The target, a FadR/GntR family transcriptional regulator from Vibrio: MAEFSLLGNSNHKIHVQVARQISRKILSGELSQNEKLTSEIELCKLFGVSRTALRESTKLLSAKGLIISKPKVGTTVLPRNYWHFLDPQLLEWIQDLEDTKPFLSQFL

The starting binder, a nanobody of 116 residues: QVQLQESGGGLVQAGGSLRLSCVASGRVSGKLTDVWFRQAPGKERKFVAAIQDNSTNYAESVKGRFTISRDNAKNTVHLQMNSLKPEDTAVYYCHSLDLATGVNYWGKGTQVTVSS

In silico complex, binder last:
């Protein structure tokens, strides 16, 4: 009974995974600064997640300064000067991007 | 070309202190976020502390025990580690992110071993 939220929290974990993937695409440049993301509906389809999970992912990304979402306008990647490079979660998510992998990569 | 070099690691008894330093050599084009990460054997590299200008942030496990600081005149970042515990044993890496270019710089790491 006390742990009911843990039993129902599969979306909680998945929304972190979605936010991580999007943040890495932003930091790698695959998603450009000032680029408008596809719609919430399409993102849900792309990741196979509920609207609730995607909205929680968007909250994480917005809190890290990576995106801005406006009702009926959509979601845009913010310029680099907005990105919260003191955020521990963001720093851990991007530490193993290509520039940071020379000593952690498995060969072939 | 920027190179980062850590120093100050070693063996210390639990409850003791160490001060790590990370000296940057070479030309840096913009503002940096300087970060300490650590990696215990067989584990993922984990965030320890970061500093950007006058702002700092810490992993929950080290708050109140570790202090990050920067000496801009010497282009050096320090990590003062107090009240050390065996679980602090790891290789400590300094990392700098150039905020203008997005380029990452890494040191080779320094071993910290805390004995019980």
């Amino acid at each position: 009974m006390a742990e009911f939220s843990l039993l129902g929290n599969s979306n909680h974990k998945i929304h972190v995974q979605v936010a991580r993937q999007i943040s890495r695409k932003i930091l790698s440049g695959e998603l450009s600064q000032n680029e408008k993301l596809t719609s919430e509906i399409e993102l849900c389809k792309l990741f196979g997640v509920s609207r609730t999970a995607l909205r929680e992912s968007t909250k994480l990304l917005s809190a890290k300064g990576l995106i801005i979402s406006k009702p009926k306008v959509g979601t845009t990647v913010l310029p680099r000067n907005y990105w919260h490079f003191l955020d521990p979660q963001l720093l851990e998510w991007i530490q193993d991007l290509e520039d940071t992998k020379p000593f952690l990569s498995q060969f072939l | 070309q920027v190179q980062l070099q850590e120093s100050g690691g070693g063996l210390v008894q639990a409850g003791g202190s160490l001060r790590l330093s990370c000296v940057a050599s070479g030309r840096v084009s913009g503002k940096l976020t300087d970060v300490w990460f650590r990696q215990a054997p067989g584990k993922e590299r984990k965030f320890v502390a970061a500093i950007q200008d006058n702002s700092t942030n810490y992993a929950e496990s080290v708050k109140g025990r570790f202090t990050i600081s920067r000496d801009n005149a010497k282009n050096t970042v320090h990590l003062q580690m107090n009240s050390l515990k065996p679980e602090d044993t790891a290789v400590y890496y300094c990392h700098s992110l150039d905020l203008a270019t997005g380029v990452n710089y890494w040191g080779k790491g320094t071993q910290v071993t805390v004995s019980s």

The site is a hydrophobic patch formed by the target's loop residues Phe85 and Leu86 and helical residues Pro88 and Leu91, bordered by Glu92 and Gln95. The nanobody's CDR1 and CDR3 meet at Phe85, its CDR2 lies against Leu86, and its framework residues Phe37, Arg45, Phe47 and Trp106 cover the helix. Numbering runs sequentially along each chain and follows no antibody scheme. All structures and binding effects described here are computed, and none has been measured. Each variant is compared with the baseline, the best design so far.

The first variant combines T33P and N57F. The binder's Thr33 rests on target Phe85, while its Asn57 touches Pro88 and hydrogen-bonds to the backbone of Leu86. Judged against the baseline, the pair confers greatly diminished predicted binding. No reliable complex emerges. Proline may distort CDR1, or phenylalanine may crowd the interface, but the two effects cannot be separated.

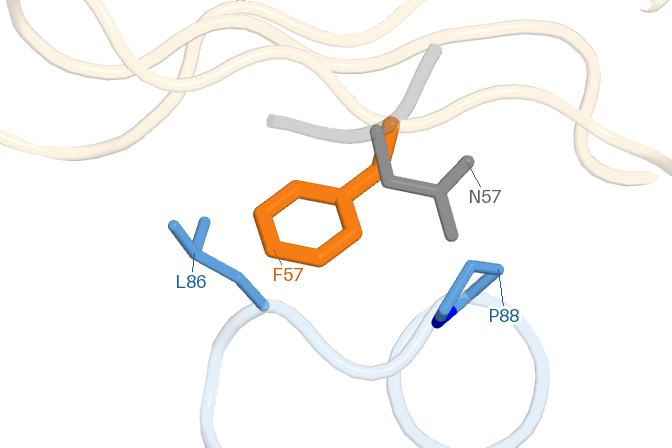
N57F beside target Leu86 and Pro88, with the old side chain in gray, the new one in orange and target residues in blue. Dashes in these pictures mark polar contacts in a single prediction; some don't hold up in repeat predictions, and the text doesn't count them.

T33V alters the same threonine over target Phe85, and S55G removes a CDR2 side chain that only grazes Leu86. For this binder, the modelled association is on par with the baseline, which stays in place. Val33 keeps the Phe85 contact, and Gly55 remains peripheral. Valine has nearly the shape of threonine, so the hydroxyl appears dispensable.

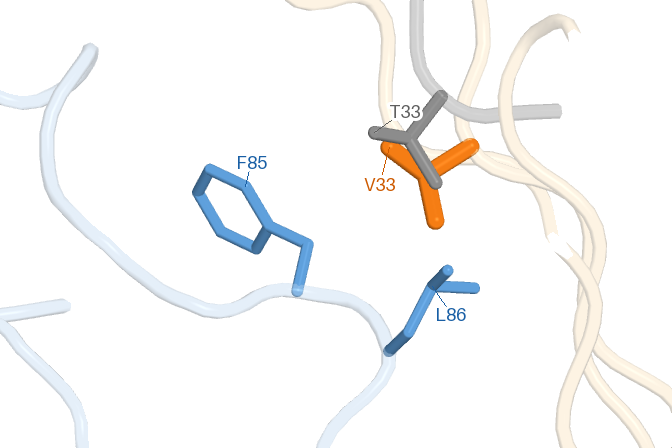
T33V near target Phe85 and Leu86.

L97A shortens a CDR3 leucine that lies against target Phe85. The prediction is weakened binding relative to the baseline. The variant cannot be placed on the target with confidence. A lone methyl group probably leaves uncovered some of the aromatic ring that leucine buries.

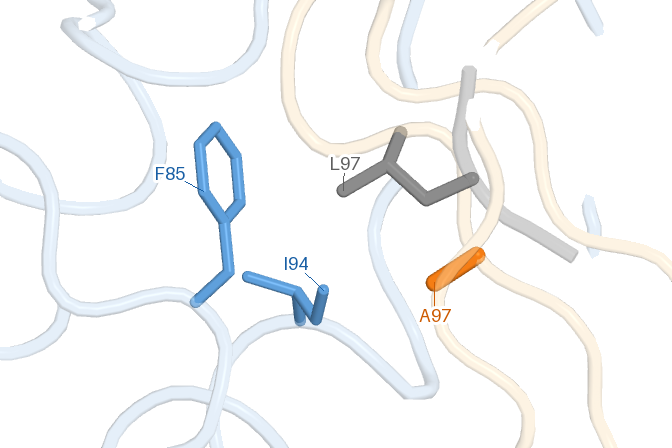
The binder's L97A edit with target Phe85 and Ile94.

T33Q puts a longer, polar side chain in place of the threonine on target Phe85. Predicted engagement of the target wanes sharply, and no dependable pose is found. The likely difficulty is fitting a flexible amide, which needs hydrogen-bond partners, into a nonpolar spot suited to a compact, branched residue.

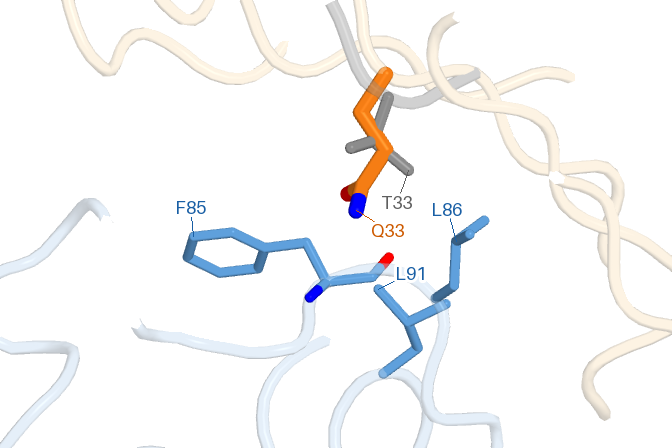
T33Q laid onto the earlier design's pose, with target Phe85, Leu86 and Leu91.

Q52V and S55M both lie in CDR2, where Gln52 presses on target Leu86 and Ser55 skims it. This binder is computed to be weaker than the baseline. Val52 still meets Leu86 and Met55 adds little, but the binder's Arg45 loses its backbone hydrogen bond to target Gln95, and its Asn57 leaves Pro88. The pair may disturb how the wider binding face sits.

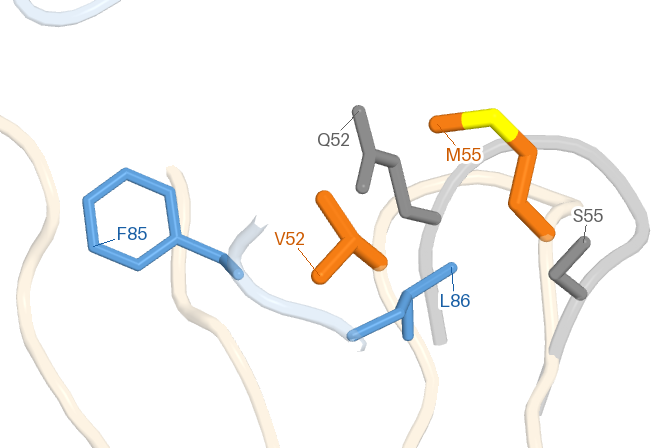
Q52V and S55M near target Phe85 and Leu86.

I51S and S55R replace two CDR2 residues that scarcely reach target Leu86. The expectation is that they leave binding about unchanged. Arg55 now lies against Leu86, while Ser51 stays marginal. A contact at the rim may be worth little, or the two edits may offset each other.

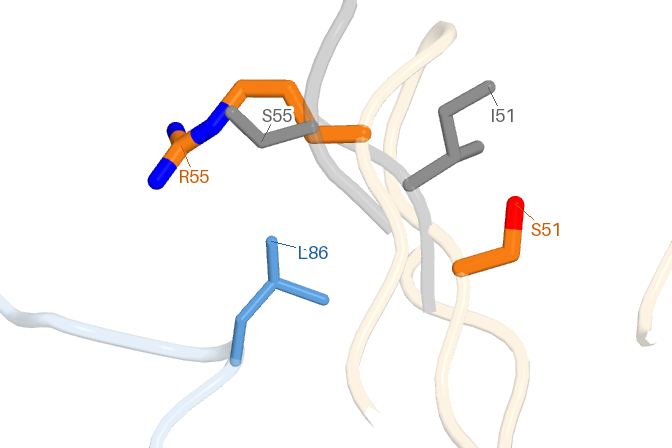
S55R and I51S beside target Leu86.

V35L enlarges the binder's valine on target Leu91, and L99T makes the CDR3 leucine on Phe85 smaller and more polar. Against the baseline, these edits confer much poorer predicted binding. The complex is too uncertain for its contacts to be read. Crowding at Leu91 and a hydroxyl against Phe85 are both plausible causes.

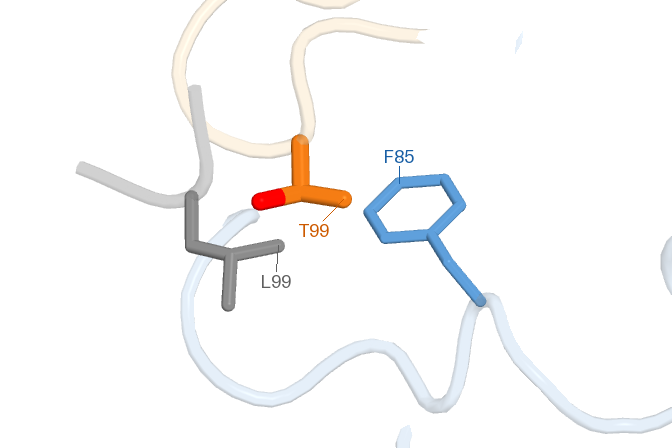
L99T next to target Phe85.

S55A and T101K change residues at the binder's periphery, which brush target Leu86 and Arg80, respectively. Association is predicted to be level with the baseline. The pose shifts, leaving Ala55 just touching Leu86 and the binder's new Lys101 just touching the target's own Lys101. Neither forms a substantial contact, which may be why so little changes.

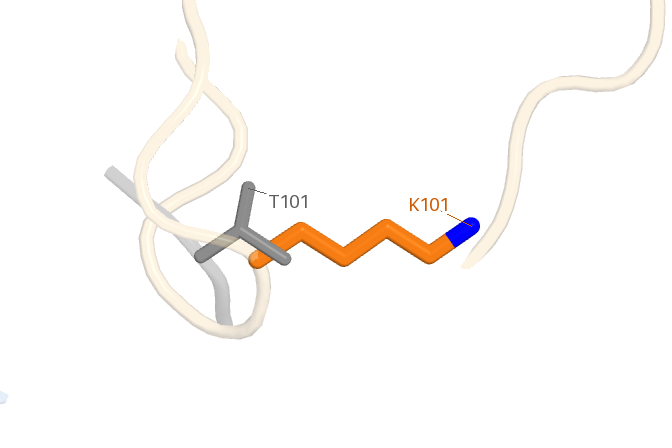
T101K, with the old binder laid onto the new pose and no target residue close enough to be drawn.

I51L moves the branch point of a binder side chain at the fringe of target Leu86. Modelled engagement persists essentially unchanged. Although the pose moves, Leu51 still hardly meets Leu86, suggesting that its exact shape matters little to recognition.

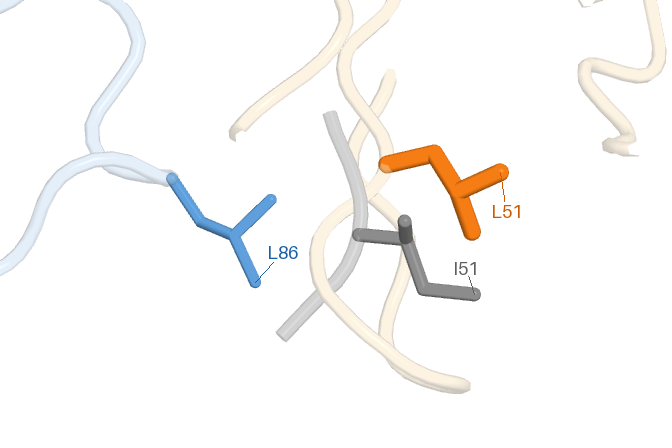
I51L near target Leu86.

V35I adds a methyl group to the valine on target Leu91, and L99D puts a carboxylate in place of the leucine on Phe85. The result is a far weaker predicted binder than the baseline, with no trustworthy pose. Burying a negative charge against an aromatic ring is generally costly, and position 35 may have no spare room. Either edit could be responsible.

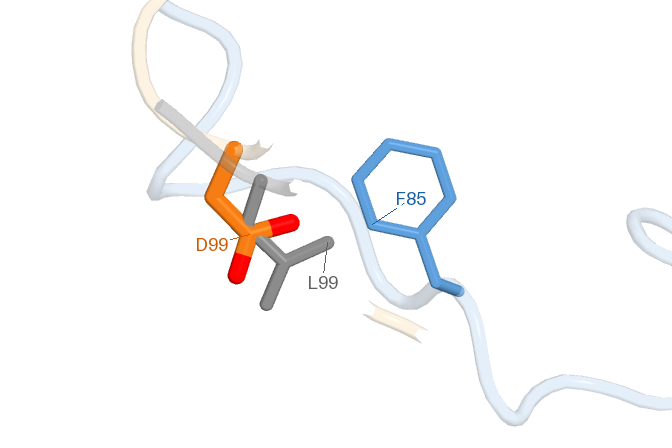
The binder's L99D edit beside target Phe85.

T33I enlarges the threonine on target Phe85, and G102S gives a side chain to a CDR3 glycine that grazes Arg80. Binding is expected to stay about the same, so the starting design remains the baseline. Ile33 holds the Phe85 contact, and Ser102 hydrogen-bonds to target Arg80 and touches Phe103. The binder's Arg45 loses its backbone bond to Gln95, so gains and losses may cancel.

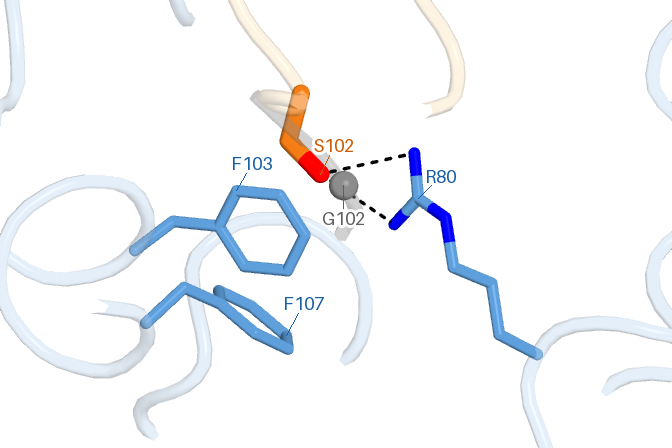
G102S with target Arg80, Phe103 and Phe107.

T33V returns, now with N104Q. The binder's Thr33 sits on target Phe85, and its Asn104, in CDR3, only just reaches target Asp99. Judged against the baseline, the pair confers improved predicted binding, and both edits are carried forward. Val33 stays on Phe85, while Gln104 hydrogen-bonds to the backbone of target Ile94, plausibly brought within range by its extra methylene. The earlier neutral result for T33V with S55G fits a role for this bond, although N104Q is not tested alone.

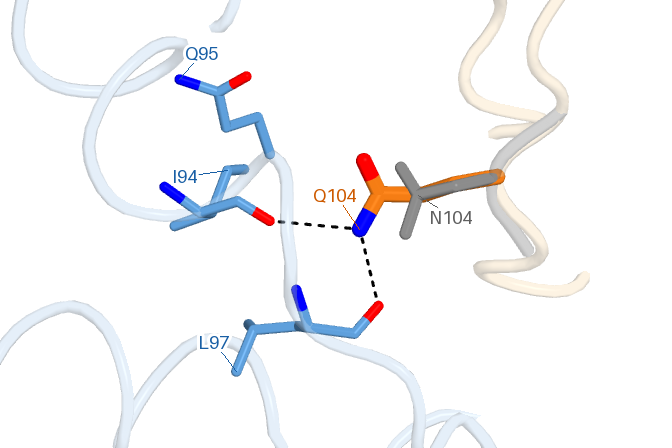
N104Q with target Ile94, Gln95 and Leu97, the old binder laid onto the new pose.

S55K and G102D introduce charges at binder positions that, in the new baseline, lightly touch target Leu86 and Phe103. The computed association is on par with that baseline, and neither edit is kept. Lys55 remains peripheral, while Asp102 forms a salt bridge with target Arg80. Surface ion pairs often repay little more than the cost of displacing their water, which may be the case here.

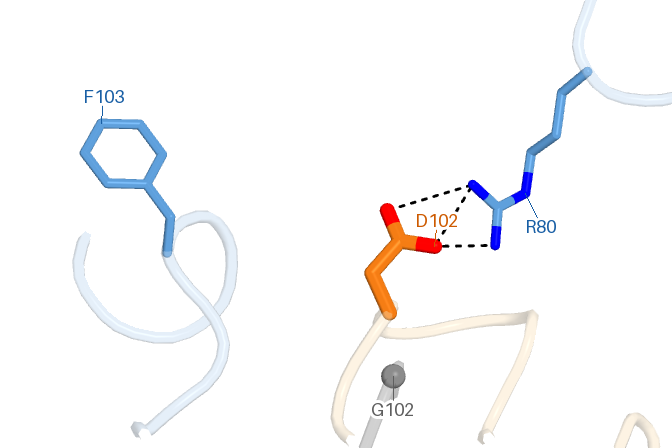
G102D with target Arg80 and Phe103.

Q52T shortens the binder's glutamine on target Leu86, and Q104W replaces the one bonded to the backbone of Ile94. Predicted engagement falls steeply. In a shifted pose, Thr52 still meets Leu86, and Trp104 lies against Ile94 without the hydrogen bond. The bulky indole may be a poor substitute for the amide, but this is also the second variant to fare worse with a short, branched residue at 52.

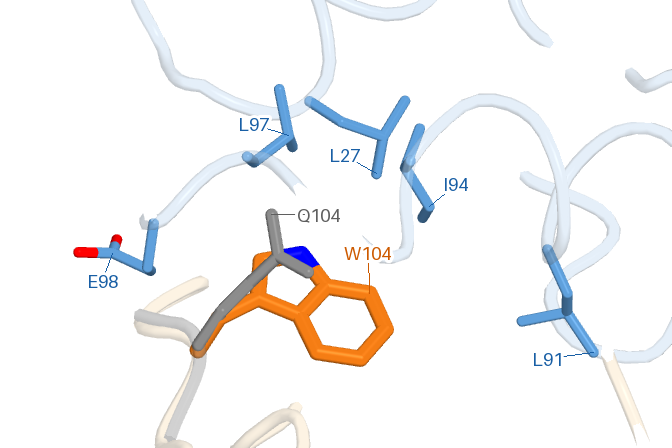
Q104W among target Leu27, Leu91, Ile94, Leu97 and Glu98, the old binder laid onto the new pose.

N57Q lengthens the asparagine that touches target Pro88 and bonds to the backbone of Leu86, while G102M replaces the glycine skimming Phe103. This binder is predicted to be stronger than the baseline and takes its place. Gln57 gives up the hydrogen bond and rests on both Leu86 and Pro88. Met102 spreads across target Arg80, Trp83 and Phe85, and the binder's Leu97 and Gln104 close onto Ile94. Flexible, polarizable methionine suits aromatic surfaces, and broader nonpolar burial is a likely reason for the gain, though each edit's share is unknown.

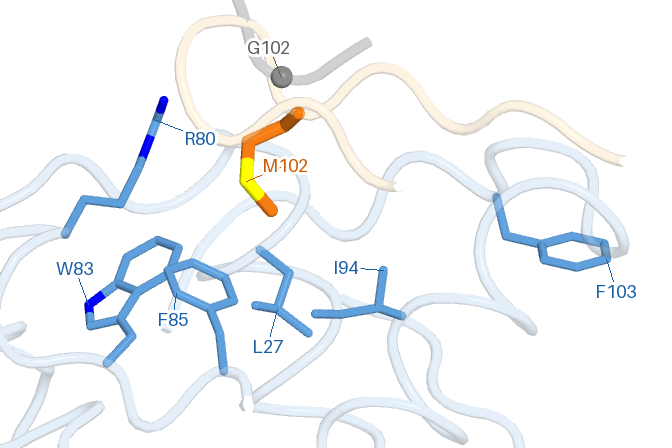
G102M among target Leu27, Arg80, Trp83, Phe85, Ile94 and Phe103.

L97F enlarges the binder's leucine that now spans target Phe85 and Ile94, and T101G removes a side chain that brushes Arg80. The expectation is that the pair weakens binding. Phe97 keeps both partners, and Gly101 has no consistent contact. The binder's Gln104 loses its packing against Ile94, although its Arg45 gains a backbone bond to Gln95. The ring may crowd its neighbors, or glycine may loosen CDR3.

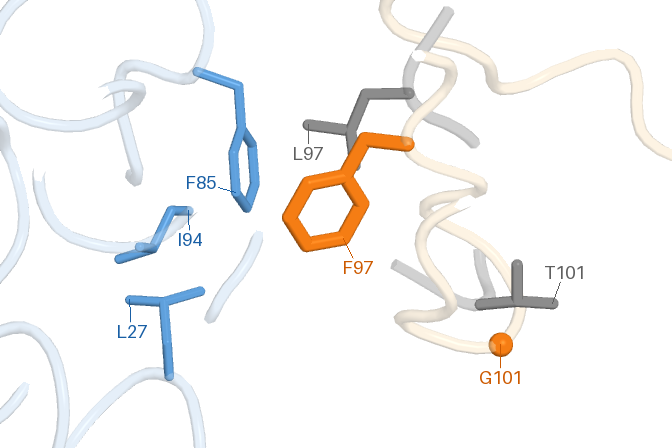
L97F and T101G with target Leu27, Phe85 and Ile94.

I51L is tried again on the present baseline, where the binder's Ile51 still only grazes target Leu86. The edit confers no appreciable change in predicted binding and is not kept. Leu51 is equally marginal, again suggesting a position outside the working interface.

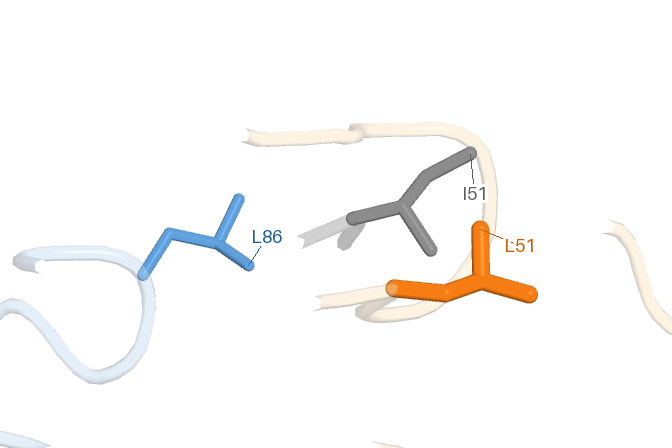
I51L beside target Leu86.

L99V trims the CDR3 leucine that rests on target Phe85 and, in this baseline, hydrogen-bonds through its backbone to Arg80. The modelled association is favored over the baseline, and the edit is kept. Val99 retains the Phe85 contact without that bond, and the binder's Met102 now also reaches target Ile94. A smaller residue that is still nonpolar may let the loop settle more closely onto the patch.

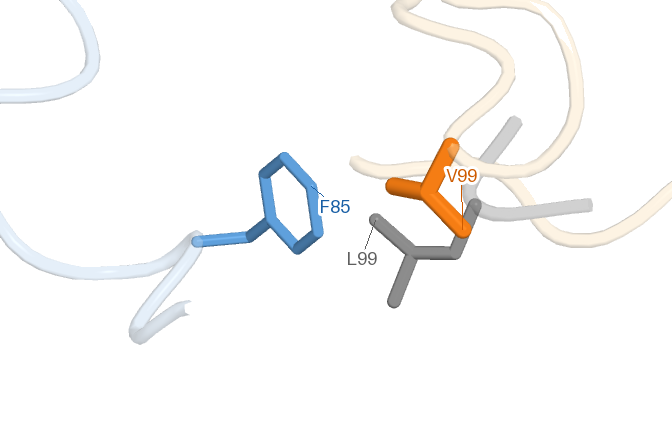
L99V against target Phe85.

The best design overall carries T33V, N57Q, L99V, G102M and N104Q. It is predicted to bind far better than the starting nanobody, and its interface is modelled with confidence.

Its sequence: QVQLQESGGGLVQAGGSLRLSCVASGRVSGKLVDVWFRQAPGKERKFVAAIQDNSTQYAESVKGRFTISRDNAKNTVHLQMNSLKPEDTAVYYCHSLDVATMVQYWGKGTQVTVSS

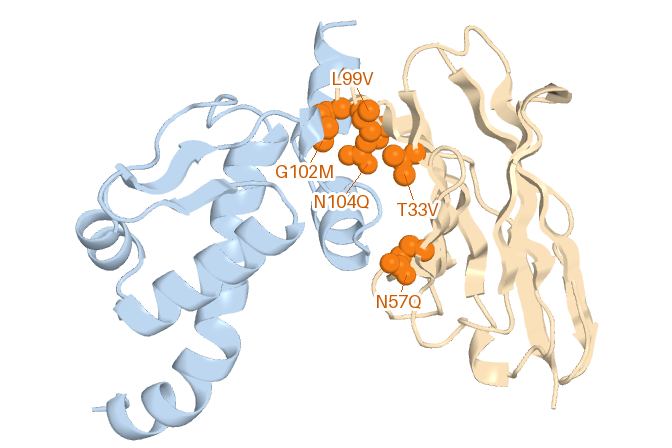
The whole final complex, with the target in pale blue, the binder in pale orange and the side chains that differ from the start as orange spheres.

For this target, the predictions favor a close-fitting nonpolar cover over Phe85, extended toward Trp83 and Ile94. The binder supplies it with a compact, beta-branched residue at 33, leucine at 97, valine at 99 and methionine at 102. Hydrogen bonds flank the cover, from the binder's Gln104 to the backbone of target Ile94 and from the backbone of its Ala100 to target Arg80. Glutamines at binder positions 52 and 57 lie over target Leu86, the latter also reaching Pro88. The target's helix is held by the binder's Val35 and by Phe37, Arg45, Phe47 and Trp106, a largely aromatic framework face for which no alternatives are tested.

The predictions disfavor glutamine at binder position 33 and alanine at 97. Paired edits give less certain warnings against proline at 33, larger residues at 35, short branched ones at 52, polar or charged ones at 99, aromatic rings at 57, 97 and 104, and glycine at 101. Positions 51 and 55 accept varied side chains with little predicted return.